# Side-chain variation in a minibinder against a cyanobacterial protein

The target was a polymerase nucleotidyl transferase domain-containing protein from Cyanobacteriota.

Target sequence: MKQAITAKVVKITTNKAEKILLNSGFNKKQAQVILSKVTNFCQHWKILEMSLFGSVLREDFRVDSDIDVLYRFAPNHGWDLFDIVQMKEELEEIFGRKVDLVNQEGLKNPYRRYEILKTHQLIYRHEQS

Starting binder sequence: MSDEFRRRTAANAGFLARVLLAQYPGDFEGAMRVLKGLFKEDNMPEKYQKILIKAVEEEFRRQ

Here is the predicted structure of the unmutated complex.
């Protein structure tokens, strides 16, 4: 049923994202569970792409730091503001930490947008035909 | 929406304000109309409405 292309993309993204999570204080089992839950989360919330950015990708990340997450919804997703709060809280439960959740399409500062998009690390991408 | 979820929504008022105002840049009245519409649709208790309105006002002043 699920396409080989989807499995291949998830595996490649998972390997890189798993390494980042290992460097951020999660053990291998935790990182694998987190990434599996992220996949289901993104499918439920109609998220096309999700990435980590900011200090979680650098050596100055602390185990008590918020996790910076970039996301992009499918068009016409239908979620209201209260849904997005619930989404944020569900993601925080998955990571076990506070999350700073940023919508990619809401980034307006061109320098911040460029830096985030150049340096972010993809952890989920929805397969497209 | 449960009363517990309404309370948690208010506890995330700053995040909600940033999301809302990013959708309505420079348009405080538009953002407020949307927010108040959501209060009516979900029967948001007035104590939480005040918290959320204040968060949007504060975020708008910061821009």
């Amino acid at each position: 049923m699920k396409q080989a292309i989807t499995a291949k993309v998830v595996k490649i993204t998972t390997n890189k994202a798993e390494k980042i999570l290992l460097n951020s204080g999660f053990n291998k089992k935790q990182a694998q569970v987190i990434l599996s839950k992220v996949t289901n989360f993104c499918q439920h919330w109609k998220i096309l792409e999700m990435s980590l950015f900011g200090s979680v990708l650098r050596e100055d990340f602390r185990v008590d730091s918020d996790i910076d997450v970039l996301y992009r919804f499918a068009p016409n997703h239908g979620w209201d503001l209260f849904d997005i709060v619930q989404m944020k809280e569900e993601l925080e439960e998955i990571f076990g930490r506070k999350v700073d959740l940023v919508n990619q399409e809401g980034l307006k500062n061109p320098y911040r947008r460029y830096e985030i998009l150049k340096t972010h690390q993809l952890i989920y991408r929805h397969e497209q035909s | 929406m449960s009363d517990e979820f309404r309370r948690r929504t208010a506890a995330n008022a700053g995040f909600l304000a940033r999301v809302l105002l990013a959708q309505y840049p420079g348009d405080f009245e538009g953002a407020m109309r949307v927010l108040k519409g959501l209060f009516k649709e979900d029967n948001m208790p007035e104590k939480y409405q005040k918290i959320l309105i204040k968060a949007v006002e504060e975020e708008f002043r910061r821009q």

All structures, and all judgments of whether a mutation strengthened, weakened or maintained binding, came from computation rather than measurement.

## The surface around target Leu81 and Val85

The first step mutated binder Leu16 to Ala in helix 1, where the leucine had rested against target Leu81 and Val85. The mutation was expected to help, and the variant became the current lead. Ala16 still touched Leu81, while binder Thr9 gained contact with Val85, suggesting that a smaller side chain let the helix settle more comfortably.

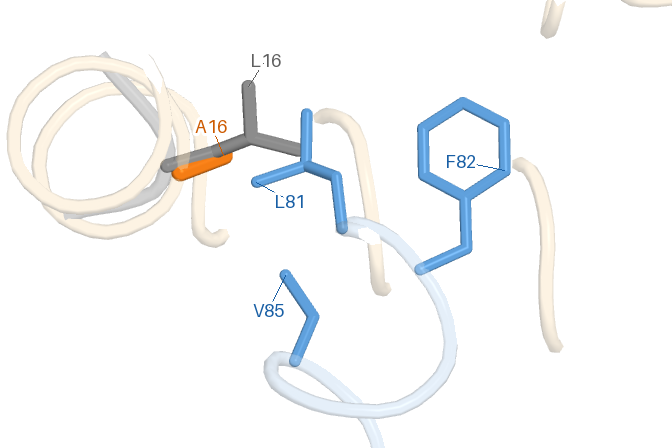
Binder Leu16 (gray) to Ala (orange), with target Leu81, Phe82 and Val85 in blue. Here and below, any dashes link polar atoms that lie close in one sampled model; the description keeps to bonds found in a majority of the models.

The next mutation, Thr9 to Trp, replaced a helix 1 residue that contacted target Phe82 and Val85. It was inferior by the score and was not kept. Tryptophan additionally reached target Leu81, but binder Phe5 lost target Gln86 and binder Phe39 lost target Phe82. The rigid indole may have crowded its neighbours.

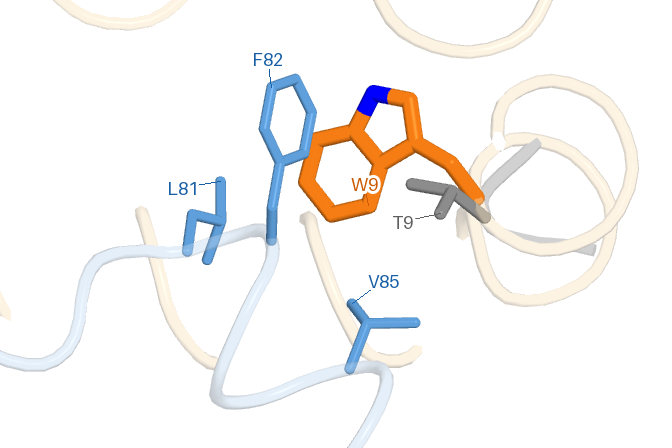
Binder Thr9 to Trp, beside target Leu81, Phe82 and Val85.

Farther along helix 1, Leu20 to Arg altered a side chain lying against target Leu81. This was expected to hurt greatly and was discarded. The variant could not be placed reliably on the target, plausibly because a charged group was ill suited to a hydrophobic contact.

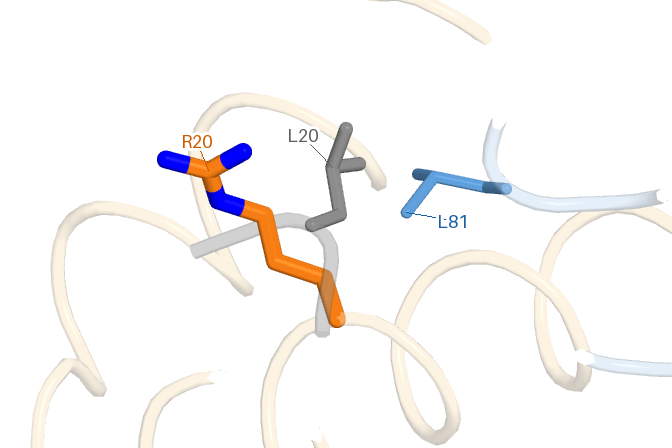
Binder Leu20 to Arg, shown with target Leu81.

In binder helix 2, Leu35 to Tyr enlarged a residue that only grazed target Leu81. By the score, the variant was far inferior to the current lead. Tyrosine made fuller contact with Leu81, but binder Phe5, Thr9 and Ala16 parted from target Gln86, Val85 and Leu81, respectively, as though the ring had wedged helix 1 away.

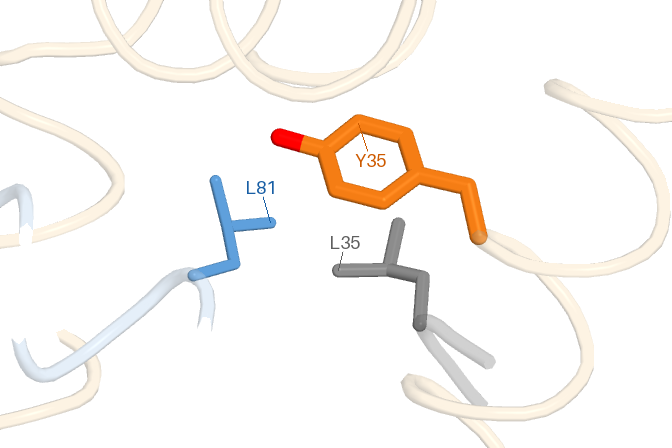
Binder Leu35 to Tyr, next to target Leu81.

Phe15 to Tyr added a hydroxyl to a helix 1 ring nestled among target Ile84, Val85, Lys88 and Leu101. The addition was expected to hurt, so phenylalanine stayed. Tyrosine traded packing against Leu101 for a hydrogen bond to its backbone, which probably did not repay the cost of removing the hydroxyl from water.

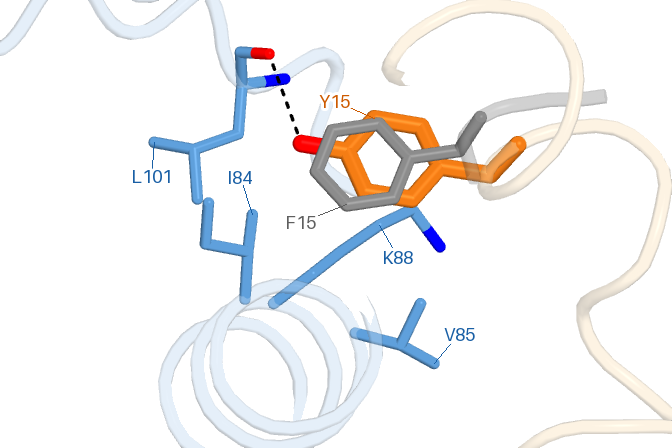
Binder Phe15 to Tyr, among target Ile84, Val85, Lys88 and Leu101.

## Helix 2 and the acidic edges of the site

Asp42 to Tyr changed a binder helix 2 residue that lay against target Phe82. The variant was far superior by the score and became the current lead. Tyrosine touched both Phe82 and target Asp80 and formed a hydrogen bond to the latter. Replacing a carboxylate with an aromatic hydrogen-bond donor likely suited both partners, even though binder Glu41 now sat near the like charge of Asp80.

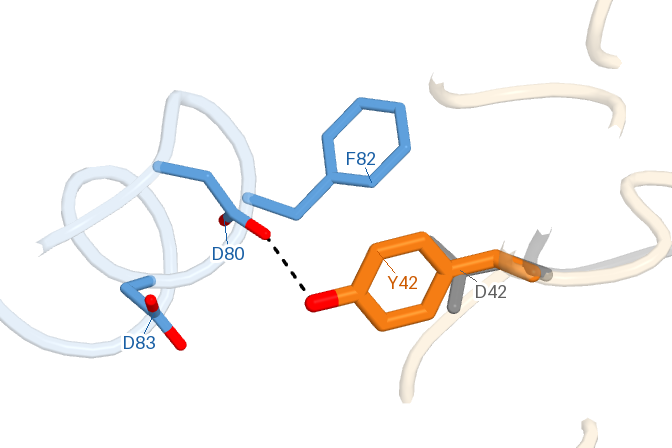
Binder Asp42 to Tyr, with target Asp80, Phe82 and Asp83.

Earlier in the same helix, Gly30 to Lys altered a position with no persistent target contact. The score was essentially unchanged, and glycine was retained. Lysine found no lasting partner either, consistent with a position outside the interface.

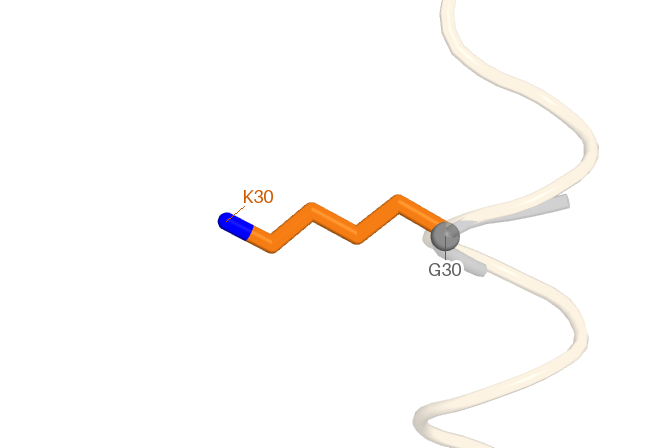
Binder Gly30 to Lys, with no target residue near enough to be drawn.

In helix 1, Asn12 to Arg replaced a residue that touched target Val85 and hydrogen-bonded to target Lys88 and Glu89. This step was expected to hurt substantially and was not adopted. Arginine formed salt bridges with target Glu89 and Glu92, but the binder shifted on the target. The compact amide apparently fitted a space that could not take arginine without rearrangement.

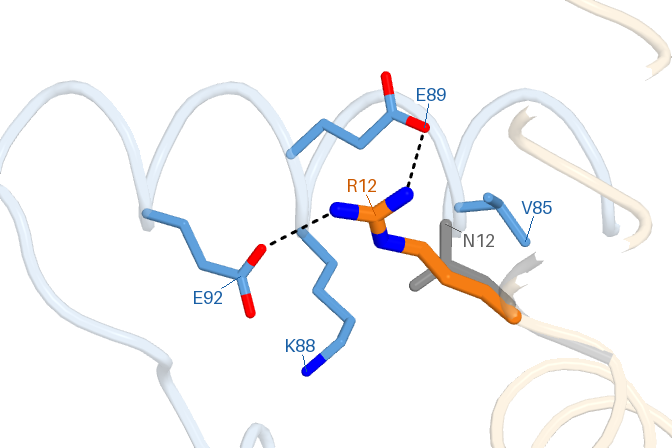
Binder Asn12 to Arg, with target Val85, Lys88, Glu89 and Glu92.

Leu38 to Gln introduced an amide where binder helix 2 met target Asp80, Leu81 and Phe82. The result was far inferior by the score, and leucine stayed. Glutamine kept Asp80 and Phe82 but lost Leu81, which suggested that this patch needed a nonpolar cover.

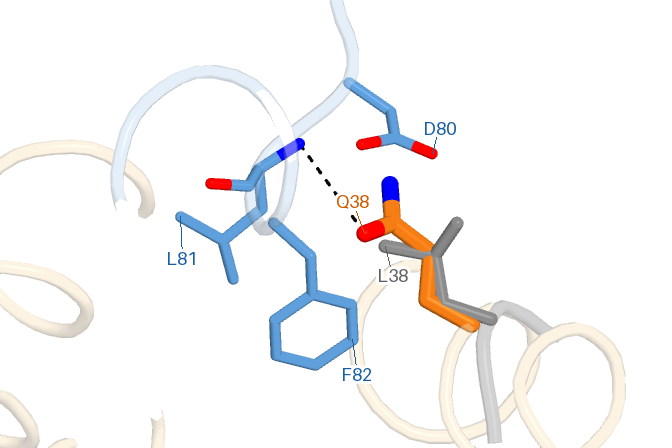
Binder Leu38 to Gln, beside target Asp80, Leu81 and Phe82.

## Target Phe82 and the binding face of helix 1

The following step combined Phe5 to Trp and Thr9 to Met, both at helix 1 positions touching target Phe82. The pair was expected to help and was carried into the current lead. Both residues kept that contact, while Trp5 hydrogen-bonded to target Gln86 and Met9 reached target Val85. Flexible methionine may have fitted where tryptophan at position 9 had not, although the gain could not be assigned to either mutation alone.

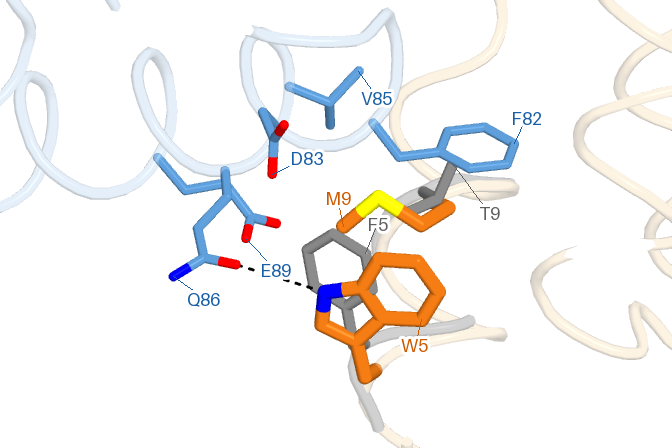
Binder Phe5 to Trp and Thr9 to Met, with target residues including Phe82, Val85 and Gln86.

Phe39 to Val shortened a helix 2 side chain in marginal contact with target Phe82. It was expected neither to help nor to hurt, and was not retained. Valine remained just as peripheral, so the ring seemed dispensable. The hydrogen bond from binder Trp5 to target Gln86 disappeared without evident cost.

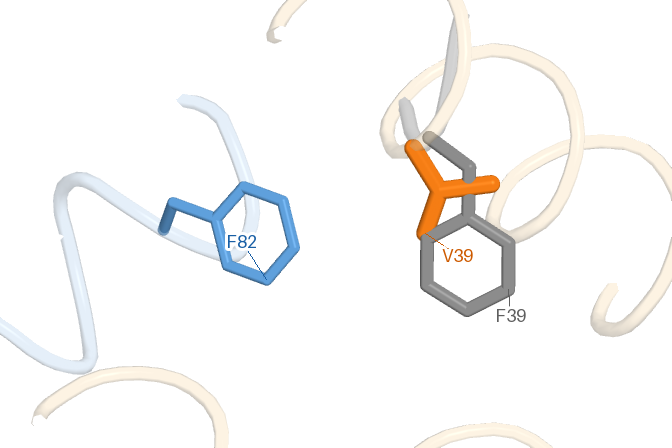
Binder Phe39 to Val, near target Phe82.

Arg8 to His and Leu20 to Gly were then made together in helix 1. The arginine had lain against target Glu89 in a salt bridge, and the leucine against target Leu81. The variant was far inferior to the current lead by the score. Histidine exchanged the salt bridge for a hydrogen bond and glycine scarcely reached Leu81. Either loss could have outweighed the new contacts of binder Leu35 and Phe39 with target Phe82.

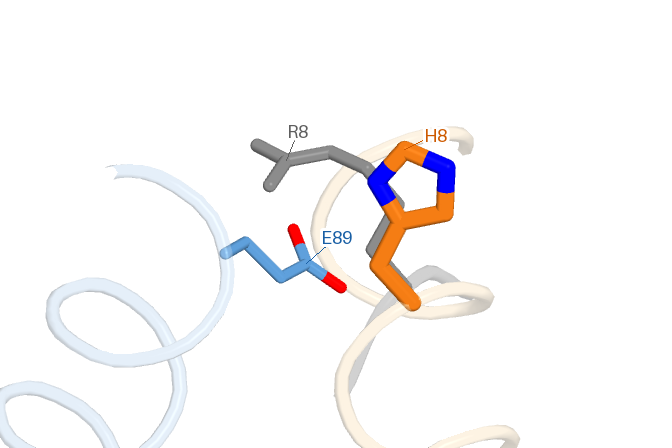
Binder Arg8 to His, beside target Glu89.

Phe15 to Leu removed the binder's aromatic ring from among target Ile84, Val85, Lys88 and Leu101. This was expected to hurt severely and was set aside. No dependable binding arrangement emerged, suggesting that hydrophobicity alone was insufficient and that the ring's size and flat shape mattered.

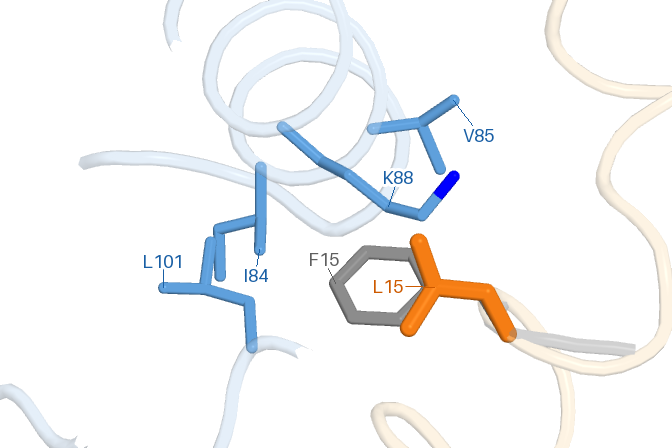
Binder Phe15 to Leu, overlaid on the earlier design's pose, with target Ile84, Val85, Lys88 and Leu101.

## The rim of the interface

In binder helix 3, Leu52 to Phe changed another neighbour of target Phe82. The variant scored about level with the current lead, which was retained. Phenylalanine preserved the contact, while binder Trp5 again lost its hydrogen bond. Either hydrophobic side chain appeared adequate here.

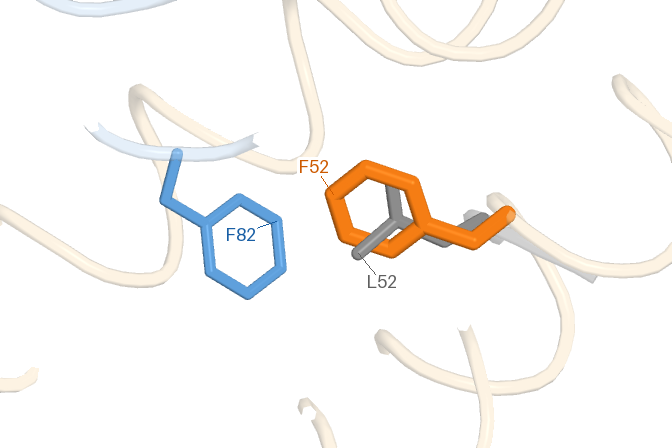
Binder Leu52 to Phe, next to target Phe82.

Ala22 to Glu placed a charge near the end of helix 1, where alanine had lightly brushed target Gly106 and Lys108. The mutation was expected to make little difference and was not kept. Glutamate settled against Gly106 but formed no salt bridge with Lys108, perhaps explaining why the charge brought no advantage.

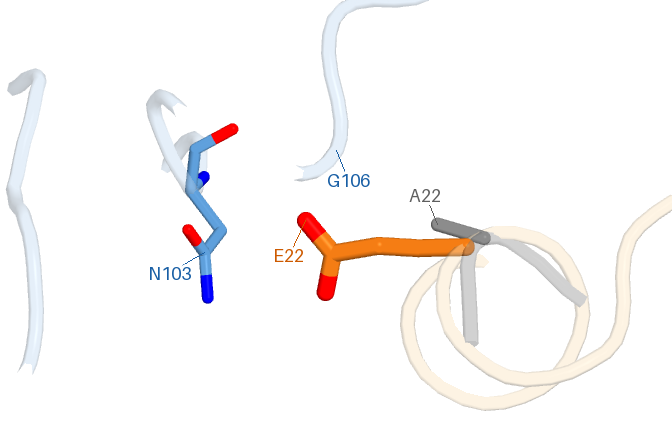
Binder Ala22 to Glu, with target Asn103 and Gly106.

Phe39 to Arg revisited the helix 2 position at the edge of target Phe82. By the score, it was far inferior to the current lead. Arginine had no stable target contact, binder Leu38 lost target Asp80, and binder Trp5 lost its hydrogen bond. Since valine had been tolerated, the long, charged side chain may have disturbed the binder's own hydrophobic packing.

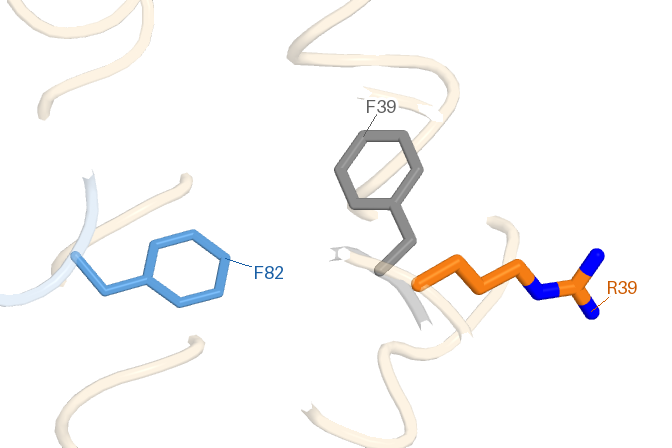
Binder Phe39 to Arg, shown with target Phe82.

## Helix 1 along the target helix

Met9 to Trp was paired with Val19 to Leu in helix 1. Methionine had contacted target Phe82 and Val85, and valine target Leu81 and Ile84. The combination was expected to hurt greatly and was dropped. Those contacts persisted and Trp9 added Leu81, while binder Trp5 lost its hydrogen bond, so the contacts offered little explanation. Crowding would fit the earlier result for Trp9, but Leu19 could also have contributed.

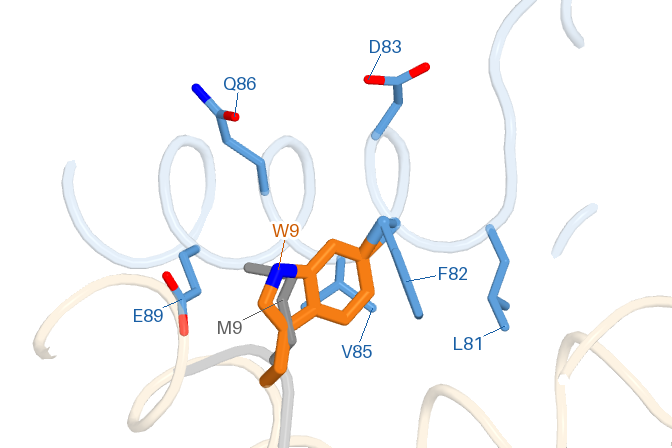
Binder Met9 to Trp, with target residues including Leu81, Phe82 and Val85.

Trp5 to Asn and Phe15 to Val together removed two binder rings, the first touching target Phe82 and Gln86, the second target Ile84, Val85, Lys88 and Leu101. The variant was far inferior by the score and was not adopted. Its position on the target was uncertain. Losing Phe15 might have sufficed, given the result with leucine, but this step did not separate the two effects.

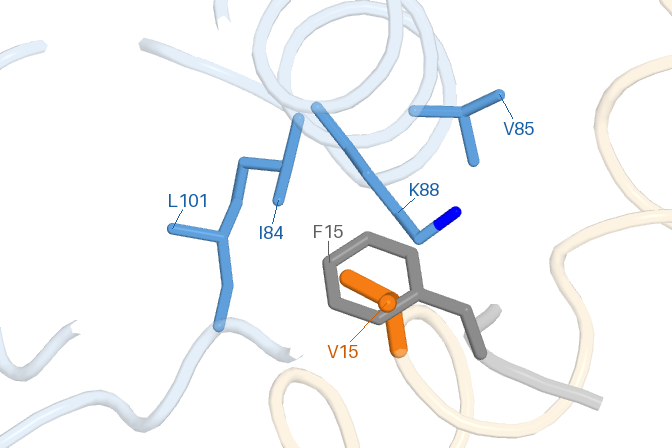
Binder Phe15 to Val, with target Ile84, Val85, Lys88 and Leu101.

Trp5 to Arg replaced only the binder indole that leaned on target Phe82 and bonded to target Gln86. It was expected to hurt, and the current lead stood. Arginine formed a salt bridge with target Asp83 but left Phe82, while binder Leu20 lost target Leu81 and binder Leu38 lost target Asp80 and Phe82. The ion pair apparently could not compensate, even with binder Met1 and Met9 newly touching Phe82 and Leu81, respectively.

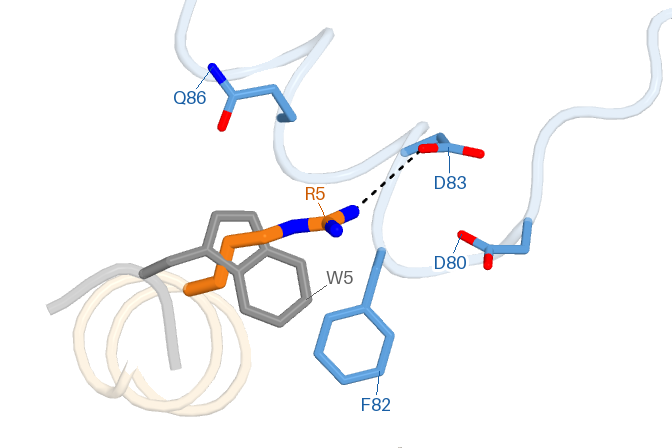
Binder Trp5 to Arg, with target Asp80, Phe82, Asp83 and Gln86.

## The interface as a whole

The best design of the series carried Phe5 to Trp, Thr9 to Met, Leu16 to Ala and Asp42 to Tyr. It was far superior to the start by the score, and its interface was predicted with confidence.

Final binder sequence: MSDEWRRRMAANAGFAARVLLAQYPGDFEGAMRVLKGLFKEYNMPEKYQKILIKAVEEEFRRQ

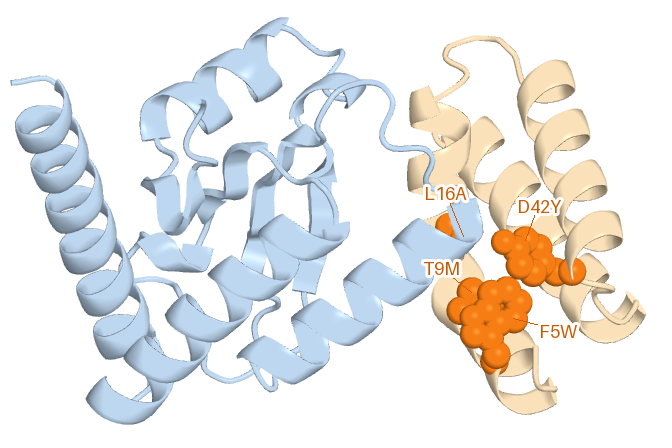
The final complex, with the target in pale blue, the binder in pale orange and the side chains that differ from the start as orange spheres.

The predictions favored a closely fitted hydrophobic cover over target Leu81, Phe82, Ile84 and Val85. On the binder, this meant phenylalanine at position 15, reaching target Leu101, a small residue at 16, and aliphatic side chains at 19, 20 and 38. Around target Phe82, they favored the binder's Trp5 and Met9 as a pair, and accepted either of the nonpolar residues tried at positions 39 and 52.

At the polar edges, they favored binder Tyr42 against target Asp80 and a compact Asn12 bonding to target Lys88 and Glu89. Binder Arg8 supplied a salt bridge to Glu89, although its contribution was never isolated. The predictions disfavored large rings at binder positions 9 and 35, a hydroxyl or a smaller side chain at 15, glutamine at 38, and arginine at 5, 12, 20 or 39. New salt bridges and hydrogen bonds were not expected to improve binding when they came at the expense of the existing fit.